Interviewer: What is the target?

Designer: An HTH arsR-type domain-containing protein, possibly just one domain of it.

Interviewer: And the site?

Designer: It is mostly helical, running along a long helix near the C-terminus and onto a neighbouring hydrophobic patch. All the structures and binding effects here are computed from models, not measured.

Interviewer: The target sequence is: MAKYDSQLDLLFNALSDPTRRAILTRLSHGDATTTSLAEEHAMALPSFLKHLRKLEEAGLITTLKNGRVRTYALSPNALNPVQHWLHEQQAMWETRLNQLEDYALNLQRKRKNES

The starting design, a 94-residue minibinder, is: SEEEKLARIIGEMYEALLKVSGDEELAEAVMSEIVRNHPELIEALARAKSGEEERRAVRRFRRKVKELLKESGVYSLPPGIAETVRAVMGLPPQ

Computed backbone of the complex, before any changes:
Amino acid sequence: MAKYDSQLDLLFNALSDPTRRAILTRLSHGDATTTSLAEEHAMALPSFLKHLRKLEEAGLITTLKNGRVRTYALSPNALNPVQHWLHEQQAMWETRLNQLEDYALNLQRKRKNES
Amino acid sequence: SEEEKLARIIGEMYEALLKVSGDEELAEAVMSEIVRNHPELIEALARAKSGEEERRAVRRFRRKVKELLKESGVYSLPPGIAETVRAVMGLPPQ
Repeated sequence: MAKYDSQLDLLFNALSDPTRRAILTRLSHGDATTTSLAEEHAMALPSFLKHLRKLEEAGLITTLKNGRVRTYALSPNALNPVQHWLHEQQAMWETRLNQLEDYALNLQRKRKNES
Repeated sequence: SEEEKLARIIGEMYEALLKVSGDEELAEAVMSEIVRNHPELIEALARAKSGEEERRAVRRFRRKVKELLKESGVYSLPPGIAETVRAVMGLPPQ
């Protein structure tokens, strides 16, 4: 739990921006060069490259350079901490819903016994 | 009176929801939605006479609470983030 806080913060920060989400969705369909990715977005190249750096820093993408061409790809399993966190939240609420059911039944039994 | 019985049931379900969530704002929001738009759930709790009827009425209430929690985003990702996570993980769209 505590050891996931800083990695989760990086991941959620990276996911919080629509441009970065669009880049990730595009890369889910296959690898792409810097030029190909940049052409899909109406923004200055330095601003676009800042988005790519944030994705790389969060571990969501990797890059390979072959000569003058830089290619980006999704990192395998990079979203596992997000998925684990979500599973923990869902499990916690399922437990709370079970407790709600039990408590509600006890209140109904008490009400009937008092009448 | 019937009105007094329904009010008591509403209070009991609010108490139950507050106890398990620890969140007054959440408990108020969920109960307000149920009272306003799903009053049949409160009526079913009030009418239940047997243990089986009680369990059924409570399970219907629990199911609606779960639906409302999902809609509020309490344990789901925001839609844009959820779409991206599914795409990256290779899962089909919702």

That is our first baseline, the best design so far, on which each variant is built. With R8D/E54K/R62H/V65I, would predicted binding suffer?

Designer: Yes, it would. Binder Arg62, in helix 4, bridges the target's Glu94 and Glu101, and the shorter, mostly neutral histidine keeps neither salt bridge. Positions 8 and 54 lose theirs too, and Ile65 drops target Leu97. Lost charge pairing probably contributes.

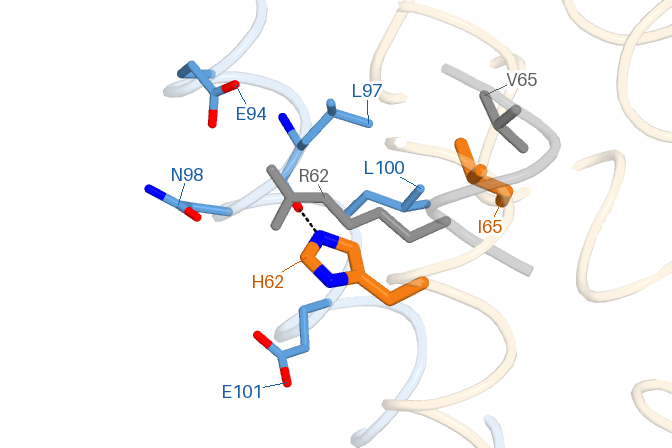
R62H/V65I near target Glu94, Leu97 and Glu101, with old side chains gray, new ones orange and target residues blue. These views use one predicted model apiece and draw its polar contacts as dashes; some don't hold up in repeat predictions, and the text doesn't count them.

Interviewer: Should I expect R8H/A16I/L17F/K19L to leave binding intact, or change it?

Designer: Leave it intact, by prediction. In binder helix 1, Ile16 extends from the target's Tyr103 to Leu100, Ala104 and Leu107, and Phe17 reaches Trp93. His8 gives up the salt bridge to target Glu114, perhaps offsetting that packing.

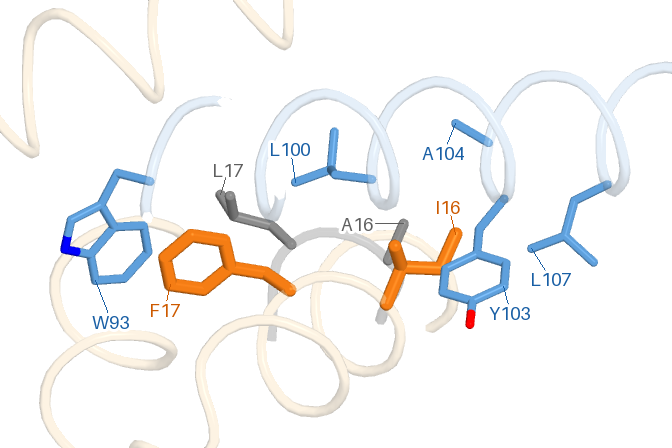
A16I/L17F with target Trp93, Leu100, Tyr103 and Leu107.

Interviewer: Would ordering M13Q/E54L/V74M/Y75K give me a better binder?

Designer: No, a far worse one is predicted, with no reliable binding arrangement. Binder Met13 normally rests on target Ala104, and loop residues Val74 and Tyr75 on Trp93. Glutamine and lysine may be too polar there, but there are no new contacts to judge by.

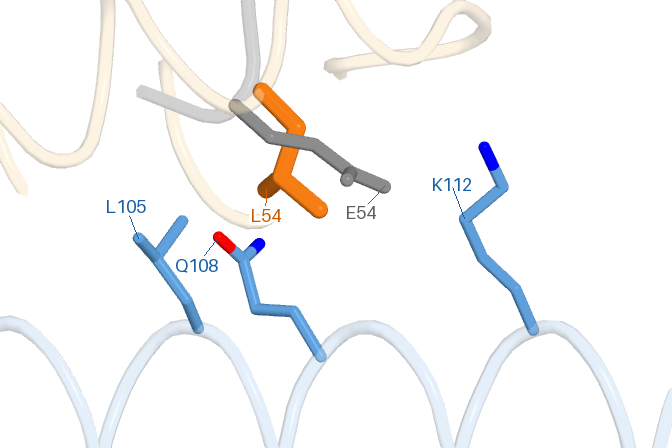
E54L laid onto the earlier design's pose, near target Leu105, Gln108 and Lys112.

Interviewer: If E15D/L17F/E54I/K66Y were made, would binding suffer?

Designer: No, it is predicted to hold steady. In binder helix 4, Ile54 and Tyr66 give up salt bridges to target Lys112 and Glu94, but lie against Lys112 and Leu97. Asp15 loses a hydrogen bond to target Tyr103, while Phe17 adds packing. Those polar links seem replaceable.

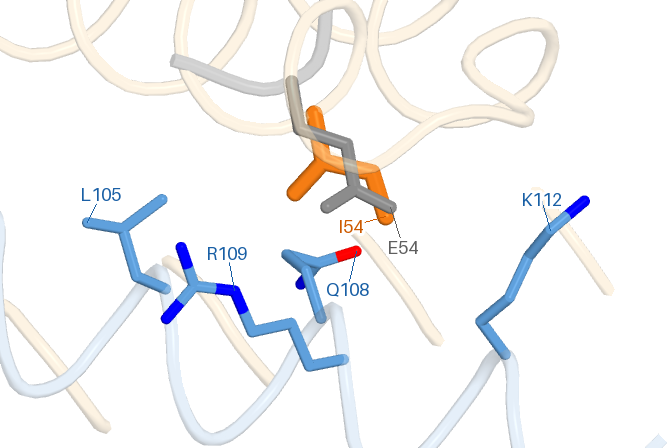
E54I near target Gln108 and Lys112.

Interviewer: Does E12Q/L26I/V65K/L77M leave binding intact, or change it?

Designer: It makes predicted binding much worse, and the complex cannot be modelled with confidence. Binder Val65 sits against the target's Leu97 and Leu100, plausibly a poor home for lysine's charge. Gln12 also lacks the charge that paired with target Arg111.

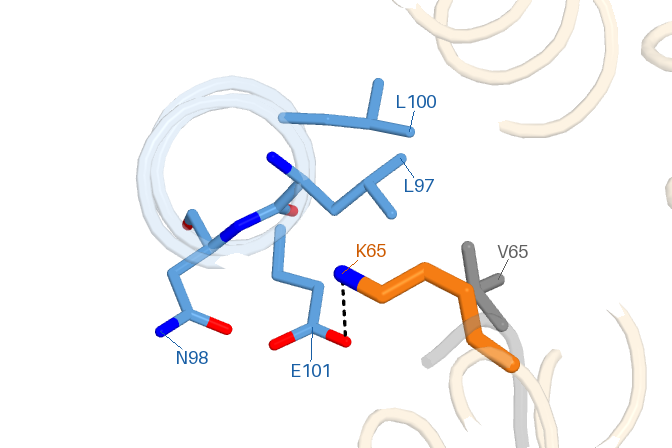
V65K near target Leu97 and Leu100.

Interviewer: Would V20Y/R62N/Y75D/L77I give me a better binder?

Designer: No, a far worse one in the predictions, with no dependable placement. Binder Asn62 cannot form arginine's salt bridges, and Asp75 brings charge to where a ring met target Trp93. Either could matter, as could the altered shapes at 20 and 77.

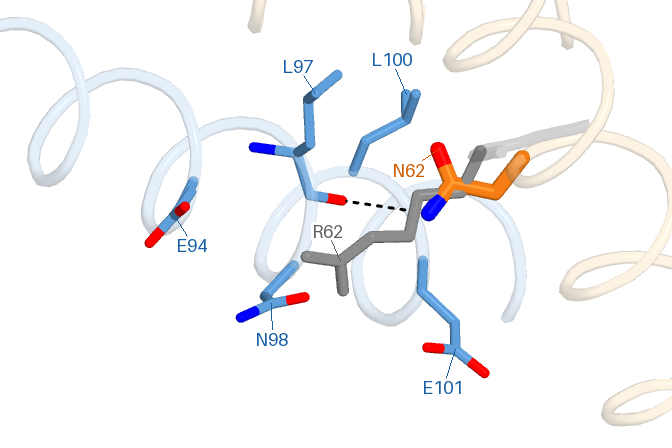
R62N near target Glu94, Asn98 and Glu101.

Interviewer: With V20A/F61Y/L77F, would binding suffer?

Designer: No, modelled binding holds steady. In the binder's loop, Phe77 keeps leucine's contacts with target Phe12, Val82 and Leu86 and adds Trp85, so that hydrophobic patch apparently accepts a ring. Binder Ala20 and Tyr61 both still touch target Leu100.

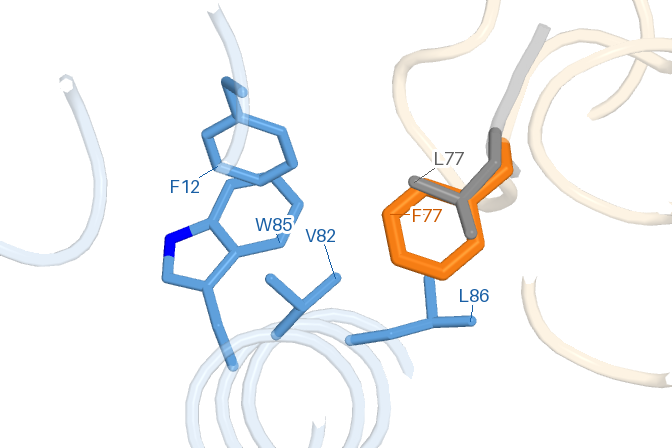
L77F with target Phe12, Val82, Trp85 and Leu86.

Interviewer: Should I expect L26F/E54V/R59E to change binding?

Designer: No, expect it to stay about level. Phe26, in binder helix 2, covers target Trp93 as leucine does. Binder Val54 swaps the bridge to target Lys112 for packing on Gln108. Glu59 brings a like charge near target Glu101, with no evident net cost.

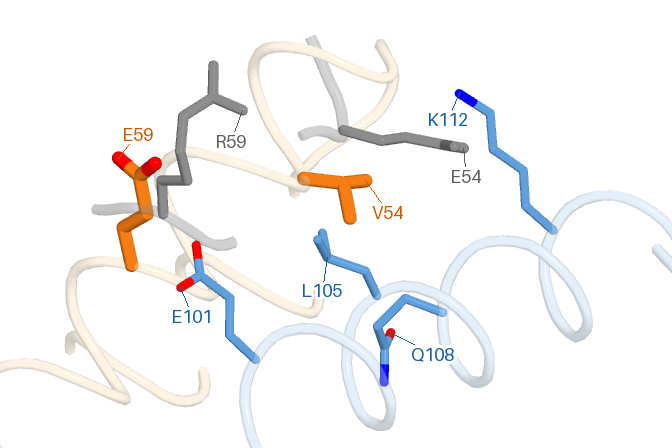
E54V/R59E near target Glu101, Gln108 and Lys112.

Interviewer: Would ordering A16L/R55Q/R62Y/V88I give me a better binder?

Designer: No, the prediction is far worse, without a trustworthy complex. Binder Tyr62 offers the target's glutamates no positive charge, which I suspect hurts. But binder Arg55 and Val88 also change, altering side chains that meet target Leu105 and Leu79.

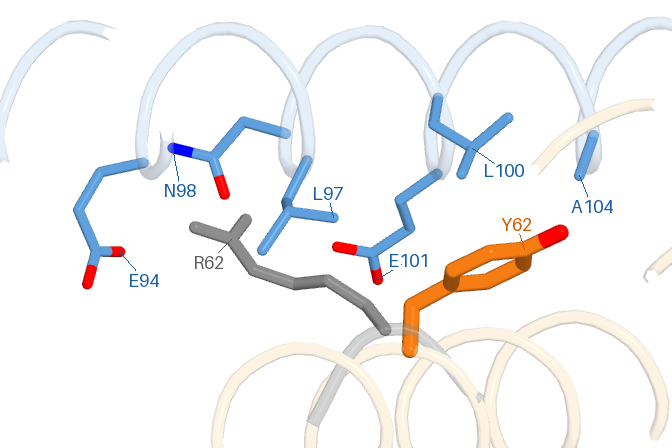
R62Y near target Glu94, Leu97 and Glu101.

Interviewer: If A16Q/E54S/M89Q were made, would binding suffer?

Designer: No, predicted binding would actually improve. Binder Gln16 reaches target Leu100 as well as Tyr103. Ser54 trades the Lys112 salt bridge for a hydrogen bond to target Gln108, and loop residue Gln89 bonds to target Gln83, which methionine only grazed. Neutral polar groups plausibly suit those glutamines, though the credit is shared. This becomes the baseline.

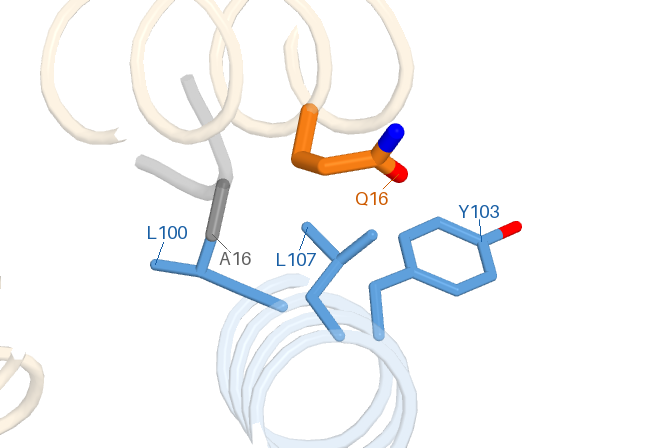
A16Q near target Leu100, Tyr103 and Leu107.

Interviewer: Should K19I/L26M/L45Y leave binding intact, or change it?

Designer: Leave it intact, the models say. Tyr45, in binder helix 3, adds target Ala104 and keeps the hydrogen bond to Gln108, which uses the binder's backbone. Ile19 leans on target Tyr103 and Met26 stays on Trp93, but binder Arg8 loses its salt bridge. The baseline stays.

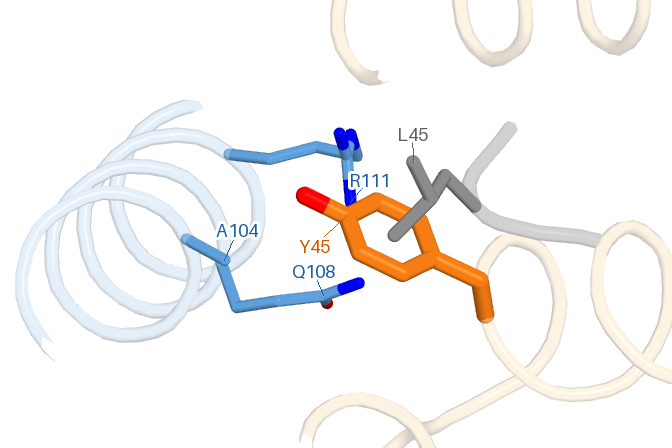
L45Y near target Ala104, Gln108 and Arg111.

Interviewer: Would I9T/M13I/E15K/Y75T give me a better binder than I have now?

Designer: Yes, a better one is predicted. Binder Thr9 hydrogen-bonds to target Arg111, where isoleucine only packed, and Ile13 reaches Leu107 as well as Ala104. Thr75 stays on target Trp93 and gains a backbone hydrogen bond to Gln90. Lys15 has no lasting contact. The added bonds and packing may both help, and all four changes enter the baseline.

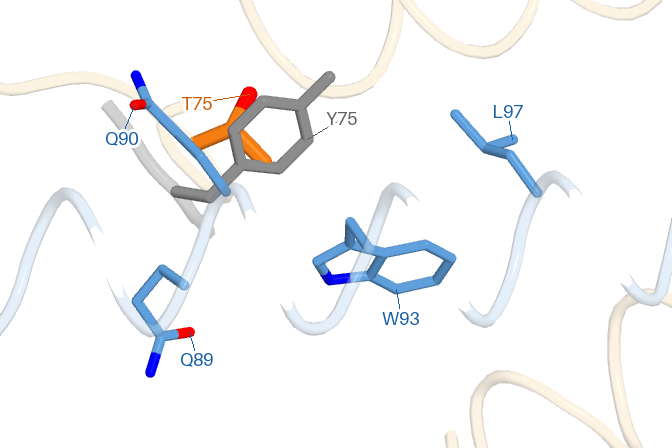
Y75T near target Gln89, Gln90 and Trp93.

Interviewer: With A48Q/L69V/T75R/T84F, would binding suffer?

Designer: Yes, badly, by prediction. Binder Arg75 loses target Gln90 and Trp93, the shorter Val69 drops Leu97, and Phe84, in helix 5, abandons Arg21 and Leu24, perhaps through excess bulk. Gln48 gains target Arg111 and Lys112, apparently too little to compensate.

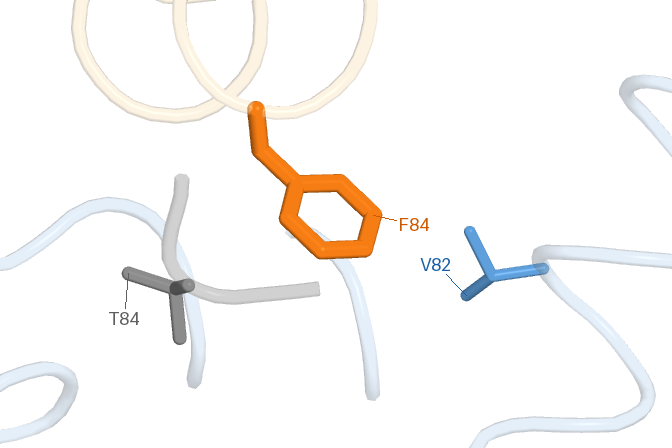
T84F near target Val82, with the old binder laid onto the new pose.

Interviewer: Should I expect L45R/S76R/L77Y/L91I to leave binding intact?

Designer: No, expect it to be much worse, with no convincing bound model. Binder Tyr77 would bring a hydroxyl to the hydrophobic patch that tolerated phenylalanine, and Arg45 a like charge toward target Arg111. Both explanations are guesses.

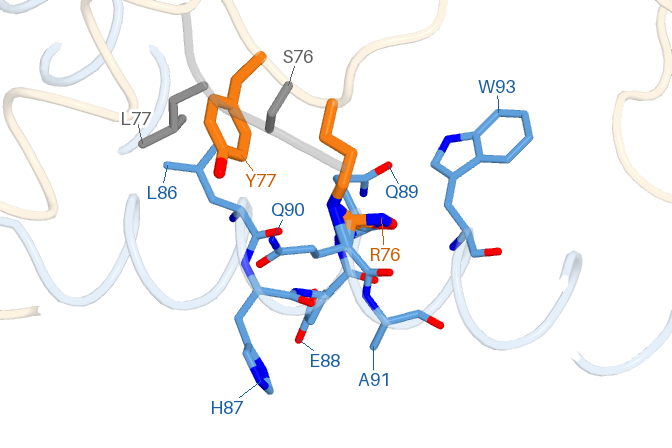
L77Y/S76R near target Leu86, Gln90 and Trp93.

Interviewer: Would ordering A46L/S54N/L77A/I81L give me a better binder?

Designer: No, computed binding is far worse and the placement uncertain. Binder Ala77 is probably too small to span the target's Phe12, Val82 and Leu86. Leu81 also reshapes the helix 5 side chain that meets target Leu15.

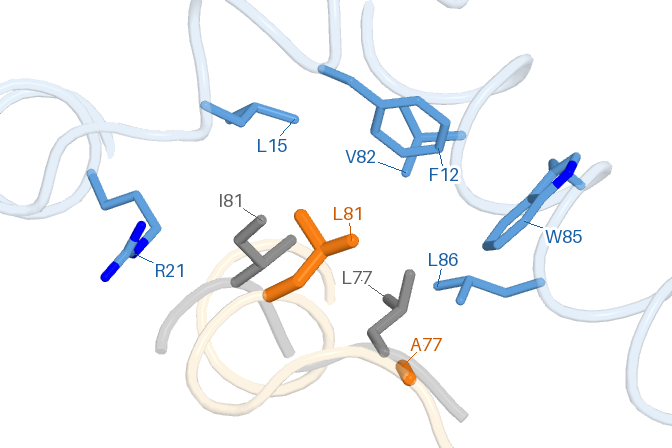
I81L/L77A near target Phe12, Leu15, Val82 and Leu86.

Interviewer: If G11A/A29S/S72R were made, would binding suffer?

Designer: No, it is expected to hold steady. These positions, in binder helices 1, 2 and 4, have no persistent target contact before or after, which likely explains it.

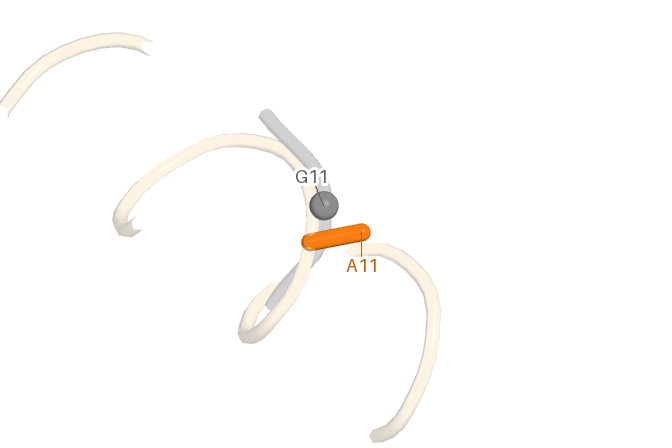
G11A, with no target residue close enough to draw.

Interviewer: Does L45M/R62M/L77E/V85A leave binding intact, or change it?

Designer: It changes predicted binding greatly, for the worse. Binder Met62 still packs but loses both salt bridges and the hydrogen bond to target Asn98. Glu77 leaves target Phe12 and Val82, as one might expect of a charge, and Ala85 nearly loses Leu79. Met45 adds contacts, seemingly not enough.

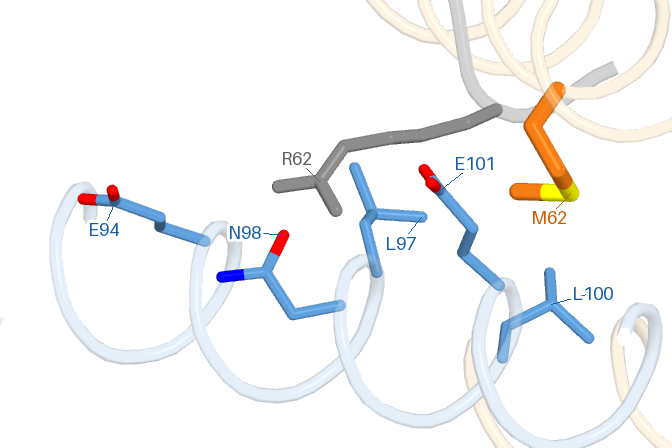
R62M near target Glu94, Asn98 and Glu101.

Interviewer: Would T9I/K15E/Q16A/T75Y give me a better binder?

Designer: No, a worse one is predicted. These restore starting residues: binder Ile9 and Tyr75 still pack but lose the hydrogen bonds to target Arg111 and Gln90, and Ala16 loses Leu100. That supports the replaced residues as a group.

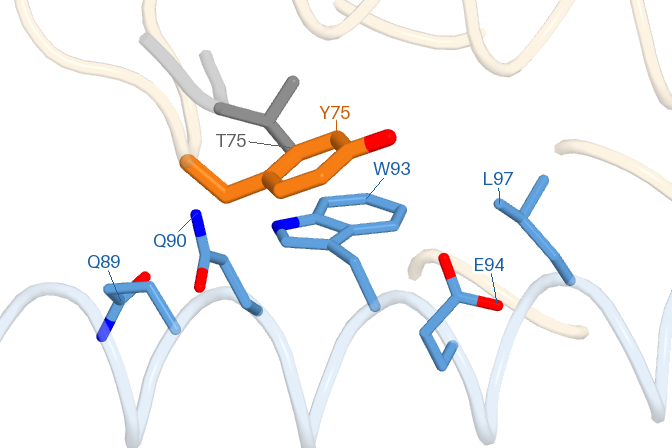
T75Y near target Gln89, Gln90 and Trp93.

Interviewer: With V58A/F61Y/R62H/V65W, would binding suffer?

Designer: Yes, severely in the predictions, with no credible complex. All four lie in binder helix 4. Ala58 shrinks the side chain meeting target Ala104 and Leu105, His62 gives up arginine's reach and charge, and Trp65 may crowd target Leu97. Tyr61 was tolerated earlier, so seems less suspect.

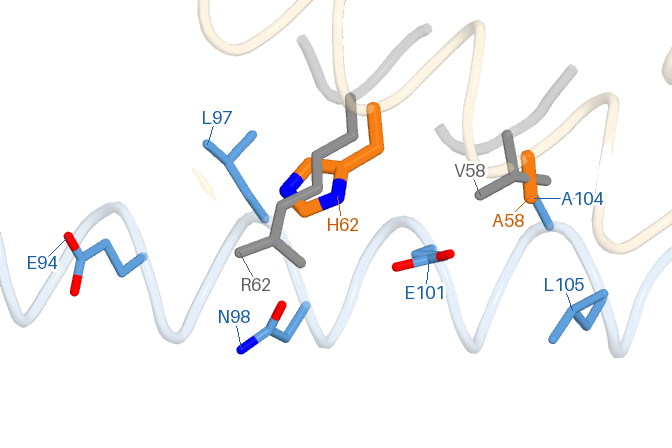
R62H/V58A near target Glu94, Glu101, Ala104 and Leu105.

Interviewer: Which design is best overall?

Designer: The one carrying I9T/M13I/E15K/A16Q/E54S/Y75T/M89Q. It is predicted to bind far better than the start, with a confidently modelled interface.

Its sequence is: SEEEKLARTIGEIYKQLLKVSGDEELAEAVMSEIVRNHPELIEALARAKSGEESRRAVRRFRRKVKELLKESGVTSLPPGIAETVRAVQGLPPQ

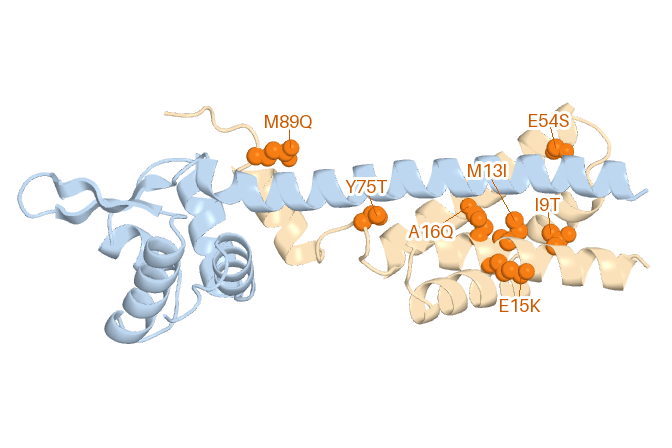
The final complex, with the target pale blue, the binder pale orange and side chains that differ from the start as orange spheres.

Interviewer: What does this target want from a binder?

Designer: The predictions favor arginine at binder position 62, pairing with target Glu94 and Glu101, amid hydrophobic residues at 58, 61, 65 and 69 along the target's long helix. They favor leucine or phenylalanine at 77, against target Phe12, Val82 and Leu86, with Ile81, Thr84, Val85 and Val88 continuing across that patch. Target Trp93 stays covered by binder Leu26, Leu69, Val74 and Thr75.

Around this core, they favor Ile13 for packing, and neutral polar residues together: binder Thr9, Gln16, Ser54 and Thr75, facing target Arg111, Tyr103, Gln108 and Gln90. Positions 26 and 54 accept several side chains.

They argue against replacing binder Arg62 or Val65, putting a small or charged residue at 77, or putting charge at 75. Each of those came with other changes, so they remain patterns across variants, not isolated effects.